# Substitutions in a minibinder against a Hallerella acyltransferase

Target sequence: MRIVRKILRKAAMIFRRAFYRILSDAHVSGKPINSSPLLAQGAGKISFAKNVHVGVENDADFWNSYAFFNPRNENAKIEIAENVWVGNRFVAIAEGPGIFIGKNTLIGNGVKIYDSDFHSTAPEVRLSAMPKRAAVKIAENVWIGDNVMILKGSEIAEHSVVAAGAVVAGKFPAGVILGGVPAKIIGEVHG

Starting binder sequence: SDAARKELKRELEEDARERDKLLNFALRLARGGSPEAREMRRISNAMLRMGRRLFRSSIRALS

Folding the sequences together gives this model.
Amino acid sequence: MRIVRKILRKAAMIFRRAFYRILSDAHVSGKPINSSPLLAQGAGKISFAKNVHVGVENDADFWNSYAFFNPRNENAKIEIAENVWVGNRFVAIAEGPGIFIGKNTLIGNGVKIYDSDFHSTAPEVRLSAMPKRAAVKIAENVWIGDNVMILKGSEIAEHSVVAAGAVVAGKFPAGVILGGVPAKIIGEVHG
Amino acid sequence: SDAARKELKRELEEDARERDKLLNFALRLARGGSPEAREMRRISNAMLRMGRRLFRSSIRALS
């Protein structure tokens, strides 16, 4: 019965990914290789370059989550360059300026990326004022650990590593190790 | 668009074929009278029925 259970899991994976594909309504160019379900929702656009992978079958949260790509507004965009690998329970929500992920970047489980504050920090206009928005730019060959959150306007230059659990809210140079809440440079990447 | 709709339909057809192949293989492997074997066949047949219904409904909506 062990082999039959493995076969039933693979069949269930096909059901899950097909269901979320049908429910997706965003404009998508390219075709990711997604073992996990992927919901592409919103009025904006998503582009997937070659060899983009989403979800990890034998990892945490594979069976209780889906990847959420949400370009909310017509001008919002999420662009994923070639050979990017994304873990389970991924969230990218863009409201305008966009989210850009460079080639060969590795992204852990439970990573969340936002180009917007969604609300004003000013109490008197929290519900009425336009939220602050700024593009998120992740360069090539970045390694983002599990449960990292990347906030509006963040820039992570090439070859950098972001430690698990970090909250990134700033612009950082190439070849650094980021960690903490808020994230700071805690080291350098060595060849 | 027609191109996007046709591509989605092709994806669903490929998924349906792969799914049904897997489930029919599971039925062949889950032979015998044990409670566990009967349950695995019951689940496999239920998934086959559900998959065919999902596919037919999706193709009709795309037509």
């Amino acid at each position: 019965m062990r082999i039959v259970r493995k076969i039933l899991r693979k069949a269930a994976m096909i059901f899950r990914r097909a269901f979320y594909r049908i429910l997706s309504d965003a404009h998508v160019s390219g075709k990711p290789i997604n073992s996990s379900p992927l919901l592409a929702q919103g009025a904006g656009k998503i582009s997937f370059a070659k060899n983009v992978h989403v979800g990890v079958e034998n990892d945490a949260d594979f069976w209780n989550s889906y990847a959420f790509f949400n370009p909310r507004n017509e001008n919002a965009k999420i662009e994923i360059a070639e050979n990017v690998w994304v873990g389970n329970r991924f969230v990218a929500i863009a409201e305008g300026p966009g989210i850009f992920i460079g080639k060969n970047t590795l992204i852990g489980n439970g990573v969340k990326i936002y180009d917007s504050d969604f609300h004003s920090t000013a109490p008197e206009v929290r519900l009425s004022a336009m939220p602050k928005r700024a593009a998120v730019k992740i360069a090539e060959n970045v390694w983002i650990g599990d449960n990292v959150m990347i906030l509006k306007g963040s820039e992570i230059a090439e070859h950098s590593v972001v430690a698990a659990g970090a909250v990134v809210a700033g612009k950082f140079p190439a070849g650094v190790i980021l960690g903490g809440v808020p994230a700071k440079i805690i080291g350098e990447v060595h060849g | 668009s027609d191109a996007a709709r046709k591509e989605l339909k092709r994806e669903l057809e490929e998924d349906a074929r792969e799914r049904d192949k897997l489930l029919n293989f599971a039925l062949r492997l889950a032979r015998g009278g044990s409670p566990e074997a009967r349950e695995m066949r019951r689940i496999s047949n239920a998934m086959l029925r559900m998959g065919r219904r999902l596919f037919r409904s999706s193709i009709r909506a795309l037509s």

The target is an acyltransferase from Hallerella, or possibly one domain of it. The site lies along its N-terminal helix, where Val4, Ile7, Ala11, Ile14, Phe15 and Ile22 form part of a nonpolar strip bordered by Arg5, Lys10, Arg17, Arg21 and the loop residue Lys31. The 63-residue binder lays two helices along this strip.

All structures and effects on binding described here are computed rather than measured, and they may be mistaken. Each trial modifies the best design so far, called the baseline, and is compared with it.

## Trial 1: M50P

M50P, in the binder's second helix, is far inferior by the score. Met50 rests against target Phe15, whereas the variant has no reliable predicted placement. Proline lacks a backbone amide hydrogen and probably disrupts the helix.

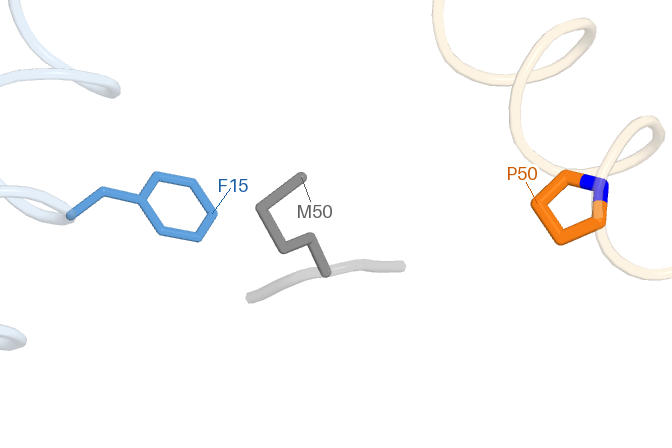
M50P laid onto the baseline pose, with the old side chain in gray, the new one in orange and target Phe15 in blue. These views use one predicted model apiece and draw its polar contacts as dashes; a bond that most other predictions lack is treated as absent in the text.

## Trial 2: L8I and L22N

Together, L8I and L22N in the first helix give a far inferior score. In the baseline, Leu8 touches target Arg21, and Leu22 sits among target Ile7, Lys10 and Ala11. The variant cannot be placed with confidence. A polar amide plausibly suits the surroundings of position 22 poorly, but the effect of L8I cannot be separated out.

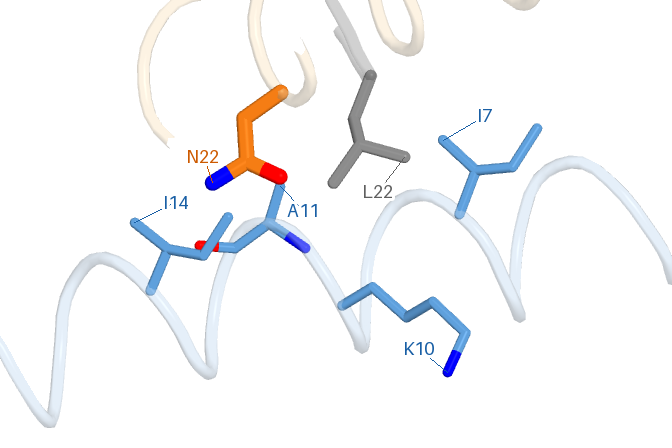
L22N laid onto the baseline pose, with target Ile7, Lys10, Ala11 and Ile14.

## Trial 3: E18D

By the score, E18D is far inferior to the baseline. Glu18, in the first helix, lies against target Ile14, while the variant's binding mode is uncertain. Aspartate keeps the charge, so its shorter reach or lower helix propensity may be responsible.

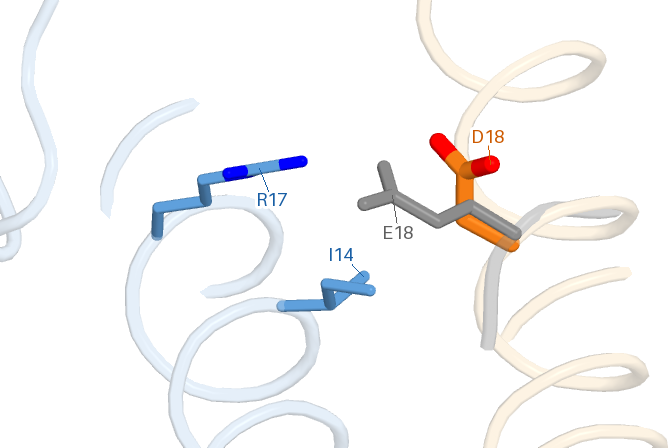
E18D laid onto the baseline pose, with target Ile14 and Arg17.

## Trial 4: M50A

M50A leaves the score essentially unchanged and is not adopted. Alanine still contacts target Phe15, although binder Asp15 loses its salt bridge to target Arg17. The long side chain appears dispensable, which supports a backbone explanation for the proline result.

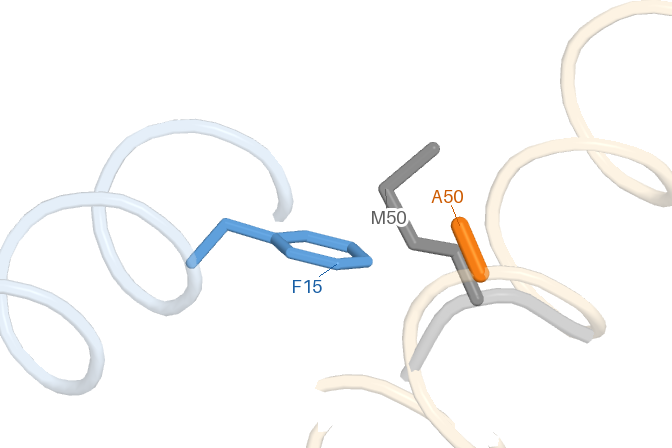
M50A beside target Phe15.

## Trial 5: L22W

The substitution L22W is inferior by the score. No dependable complex is predicted, so the new contacts are unknown. The indole ring may be too bulky for the space that leucine fills among target Ile7, Lys10 and Ala11.

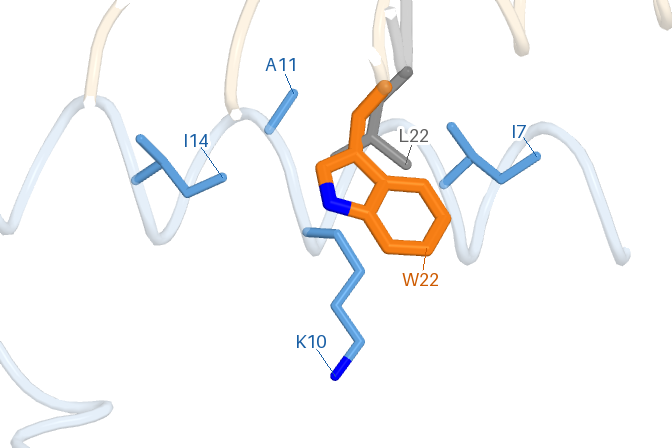
L22W with target Ile7, Lys10, Ala11 and Ile14.

## Trial 6: E7D and E11F

Combining E7D and E11F, early in the first helix, yields an inferior score. Baseline Glu7 only grazes target Lys31, while Glu11 touches that lysine and forms a salt bridge with target Arg21. The variant's placement is unresolved. Removing an acid from this basic patch is a plausible cost, though neither substitution is tested alone here.

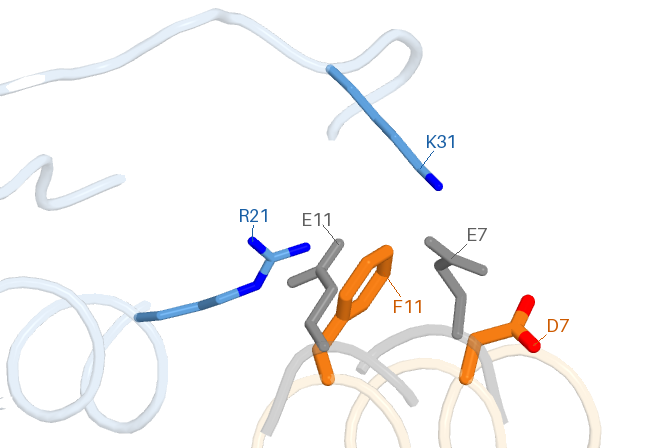
E11F and E7D with target Arg21 and Lys31.

## Trial 7: L22F

With L22F, the design is inferior by the score. Leucine's fit against target Ile7, Lys10 and Ala11 gives way to an uncertain pose. As with tryptophan, hydrophobicity alone seems insufficient at this position.

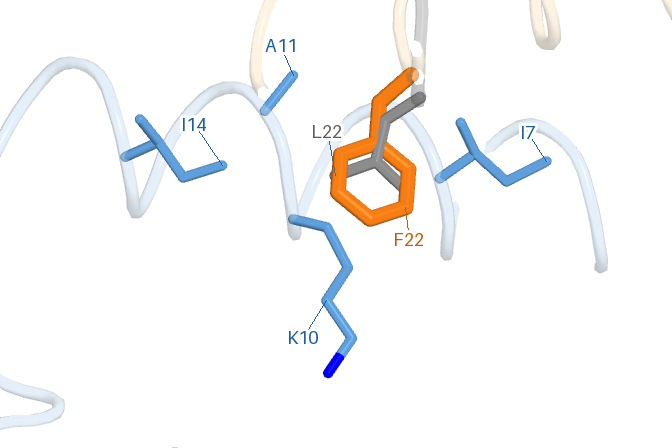
L22F with target Ile7, Lys10, Ala11 and Ile14.

## Trial 8: L54F

L54F, in the second helix, is superior by the score and enters the baseline. Leucine contacts target Phe15 and Ile22; phenylalanine keeps both and also reaches Ala18 and Phe19. The broader ring probably covers this aromatic, nonpolar patch more completely. Elsewhere, binder Met40 gains contact with target Met1, and binder Ala30 loses contact with target Val4.

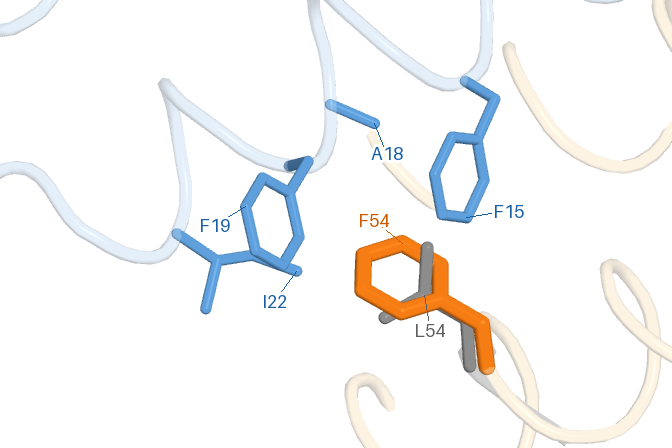
L54F with target Phe15, Ala18, Phe19 and Ile22.

## Trial 9: L22A

Against the new baseline, L22A is far inferior by the score. The variant has no trustworthy pose. A methyl group is presumably too small to bridge target Ile7, Lys10 and Ala11 as leucine does.

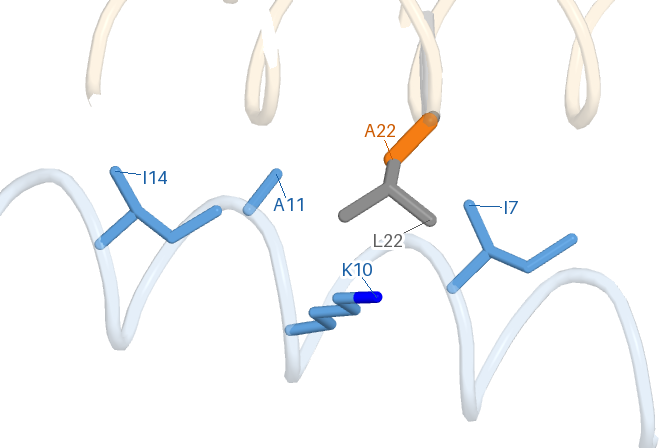
L22A with target Ile7, Lys10, Ala11 and Ile14.

## Trial 10: E14K and L22A

Pairing E14K with L22A produces a far inferior score. Binder position 14, in the first helix, makes no consistent target contact with either side chain. Ala22 retains only a glancing contact with target Ile7, and binder Glu18 parts from target Ile14. Given trial 9, lost packing at position 22 could account for the result without any contribution from E14K.

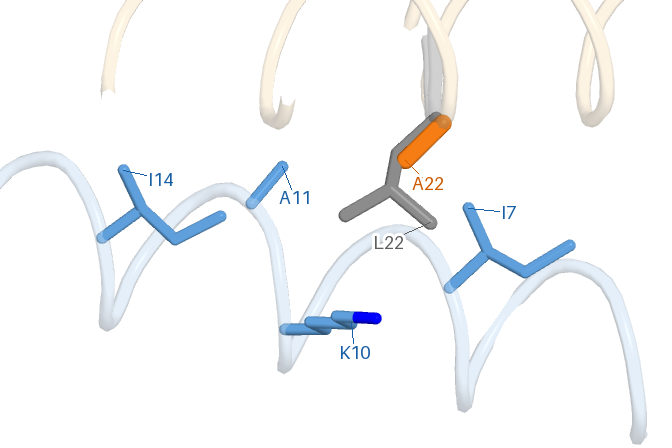
The L22A substitution among target Ile7, Lys10, Ala11 and Ile14.

## Trial 11: L12Y and R19Y

The first-helix pair L12Y and R19Y is superior by the score, and both are carried forward. Leu12 simply touches target Ile22, whereas Tyr12 hydrogen-bonds to the backbone of target Ala18 and Ile22 and lies against Ala18 and Arg21. Tyr19 keeps the contacts that arginine makes with target Ala11 and Ile14, and binder Ala30 regains target Val4.

Tyrosine's combination of a ring and a hydroxyl makes position 12 an attractive explanation, but the gain can be assigned only to the pair.

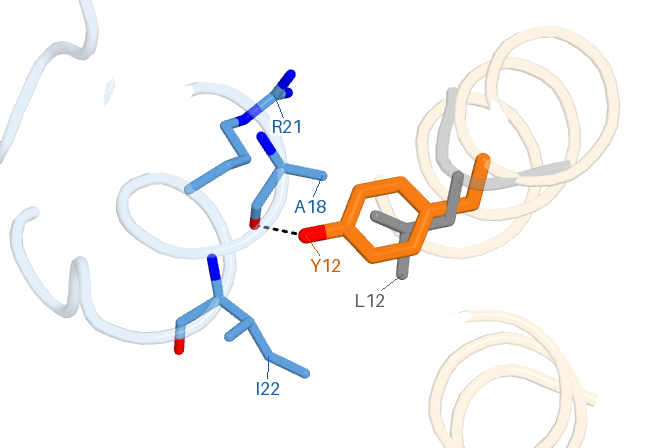
L12Y with target Ala18, Arg21 and Ile22.

## Trial 12: S44W

S44W, in the second helix, proves far inferior by the score. Ser44 just brushes target Leu8, and the variant cannot be positioned reliably. A light contact need not imply spare room, and tryptophan may crowd the helices apart.

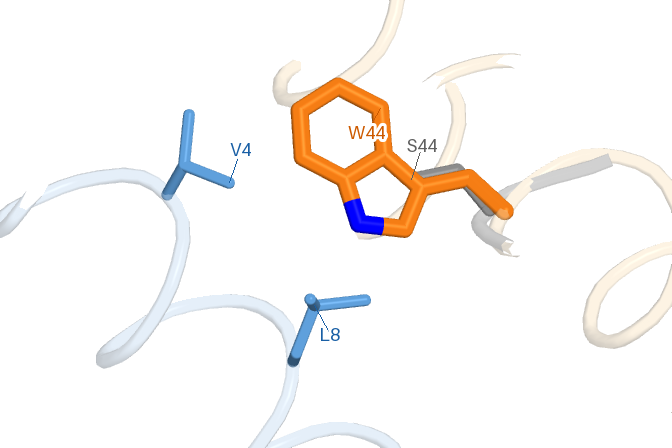
S44W with target Val4 and Leu8.

## Trial 13: F25K

F25K, late in the first helix, gives a superior score and joins the baseline. Both side chains lie against target Ile7, lysine presumably through its methylene groups. The contacts do not explain the gain, although a charged tip may tolerate solvent better than a phenyl ring.

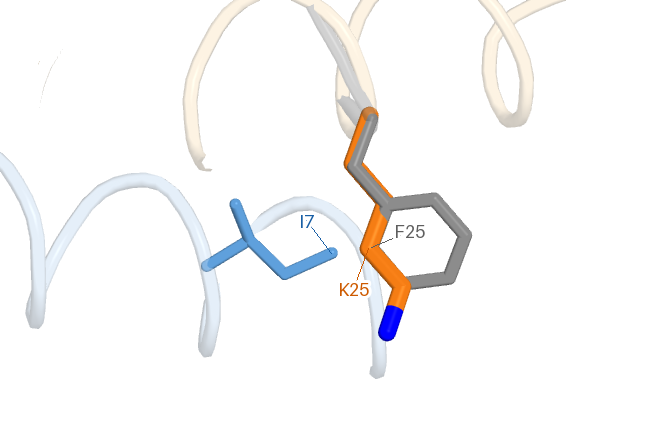
F25K beside target Ile7.

## Trial 14: L22A

On the baseline that now includes Tyr12, Tyr19 and Lys25, L22A is inferior by the score. Alanine loses target Lys10 and only skims Ile7 and Ala11, while binder Glu18 again loses target Ile14. The accumulated substitutions apparently do not make up for leucine's packing.

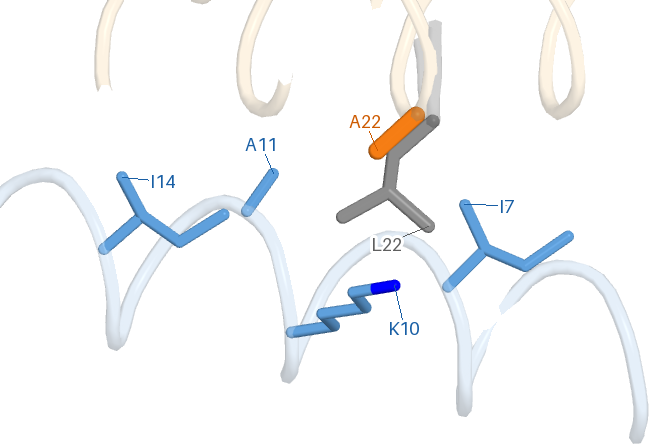
L22A beside target Ile7, Lys10, Ala11 and Ile14.

## Trial 15: F54I

By the score, F54I is far inferior. Isoleucine keeps target Phe15 but gives up Ala18, Phe19 and Ile22. Binder Tyr12 loses its hydrogen bond to target Ala18 and gains contact with Arg21, binder Tyr19 shifts from target Ile14 to Phe15, and binder Ser58 meets target Ile22. These changes suggest that the ring both fills its patch and helps position the neighboring helix.

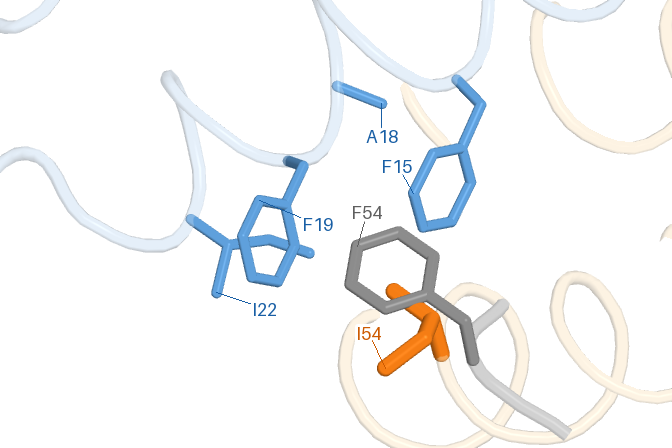
F54I with target Phe15, Ala18, Phe19 and Ile22.

## Trial 16: E7D

E7D alone is comparable to the baseline by the score, and Glu7 stays. In this baseline Glu7 forms a salt bridge with target Lys31, whereas the shorter aspartate makes no persistent contact. The bridge seems to contribute little, which points tentatively to E11F as the cost in trial 6.

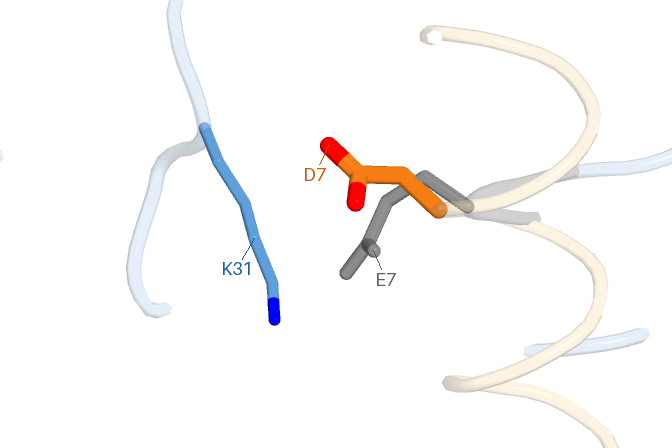
E7D with target Lys31.

## Trial 17: D15Y

The first-helix substitution D15Y is inferior by the score. Tyrosine keeps aspartate's contact with target Ile14 and adds Ala18. Binder Tyr12 gains target Arg21, but binder Glu18 loses target Ile14. Crowding, or the loss of negative charge beside a basic helix, may outweigh the added packing.

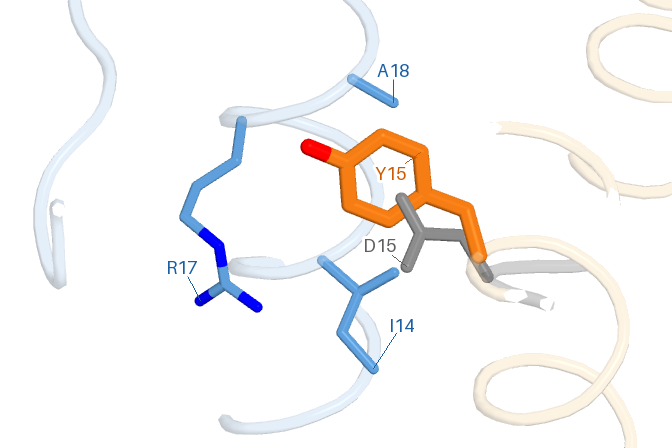
D15Y with target Ile14, Arg17 and Ala18.

## Trial 18: L22F

Applied to the current baseline, L22F returns an inferior score. The ring keeps target Ile7 and Lys10 but trades Ala11 for Ile14. Binder Glu18 loses its own contact with Ile14, while binder Tyr12 gains target Arg21. Phenylalanine appears unable to settle over the small Ala11 as leucine does.

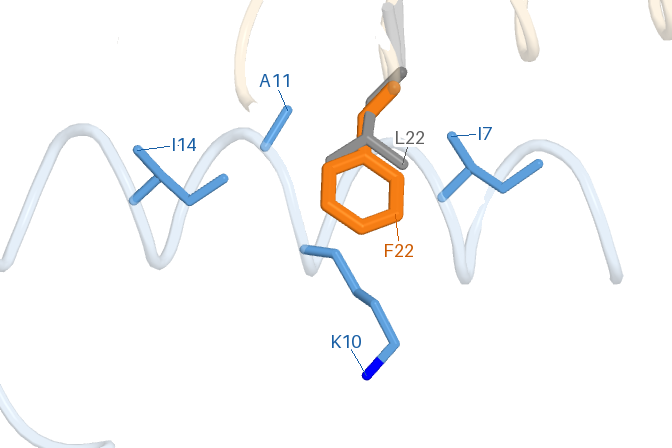
L22F among target Ile7, Lys10, Ala11 and Ile14.

## The final design

The best design carries L12Y, R19Y, F25K and L54F. It is far superior to the starting binder by the score, and its interface is predicted with confidence.

Final binder sequence: SDAARKELKREYEEDAREYDKLLNKALRLARGGSPEAREMRRISNAMLRMGRRFFRSSIRALS

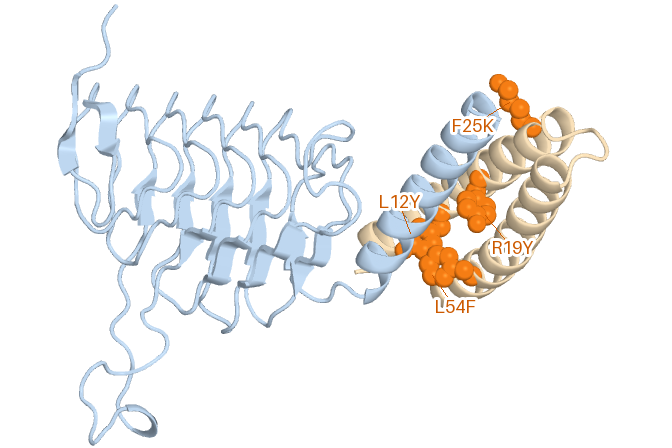
The final complex, with the target in pale blue, the binder in pale orange and side chains that differ from the start as orange spheres.

## What this target wants from a binder

The predictions favor two intact helices that cover the target's nonpolar strip with closely fitted side chains. Binder positions 22 and 54 give the clearest evidence. At 22, leucine fits against target Ile7, Lys10 and Ala11 and is preferred to both smaller and aromatic replacements. At 54, phenylalanine spans target Phe15, Ala18, Phe19 and Ile22 and is preferred to leucine or isoleucine. Tyrosines at binder positions 12 and 19 are favored as a pair, with Tyr12 reaching the target backbone.

Around this core, the predictions favor charged binder residues: lysine over phenylalanine at 25, aspartate over tyrosine at 15, glutamate over aspartate at 18 and, less certainly, glutamate at 11 facing target Arg21. Aspartate at 7 and alanine at 50 are tolerated. The predictions argue against proline at 50, tryptophan at 44 and the assumption that a larger side chain or an extra contact must help.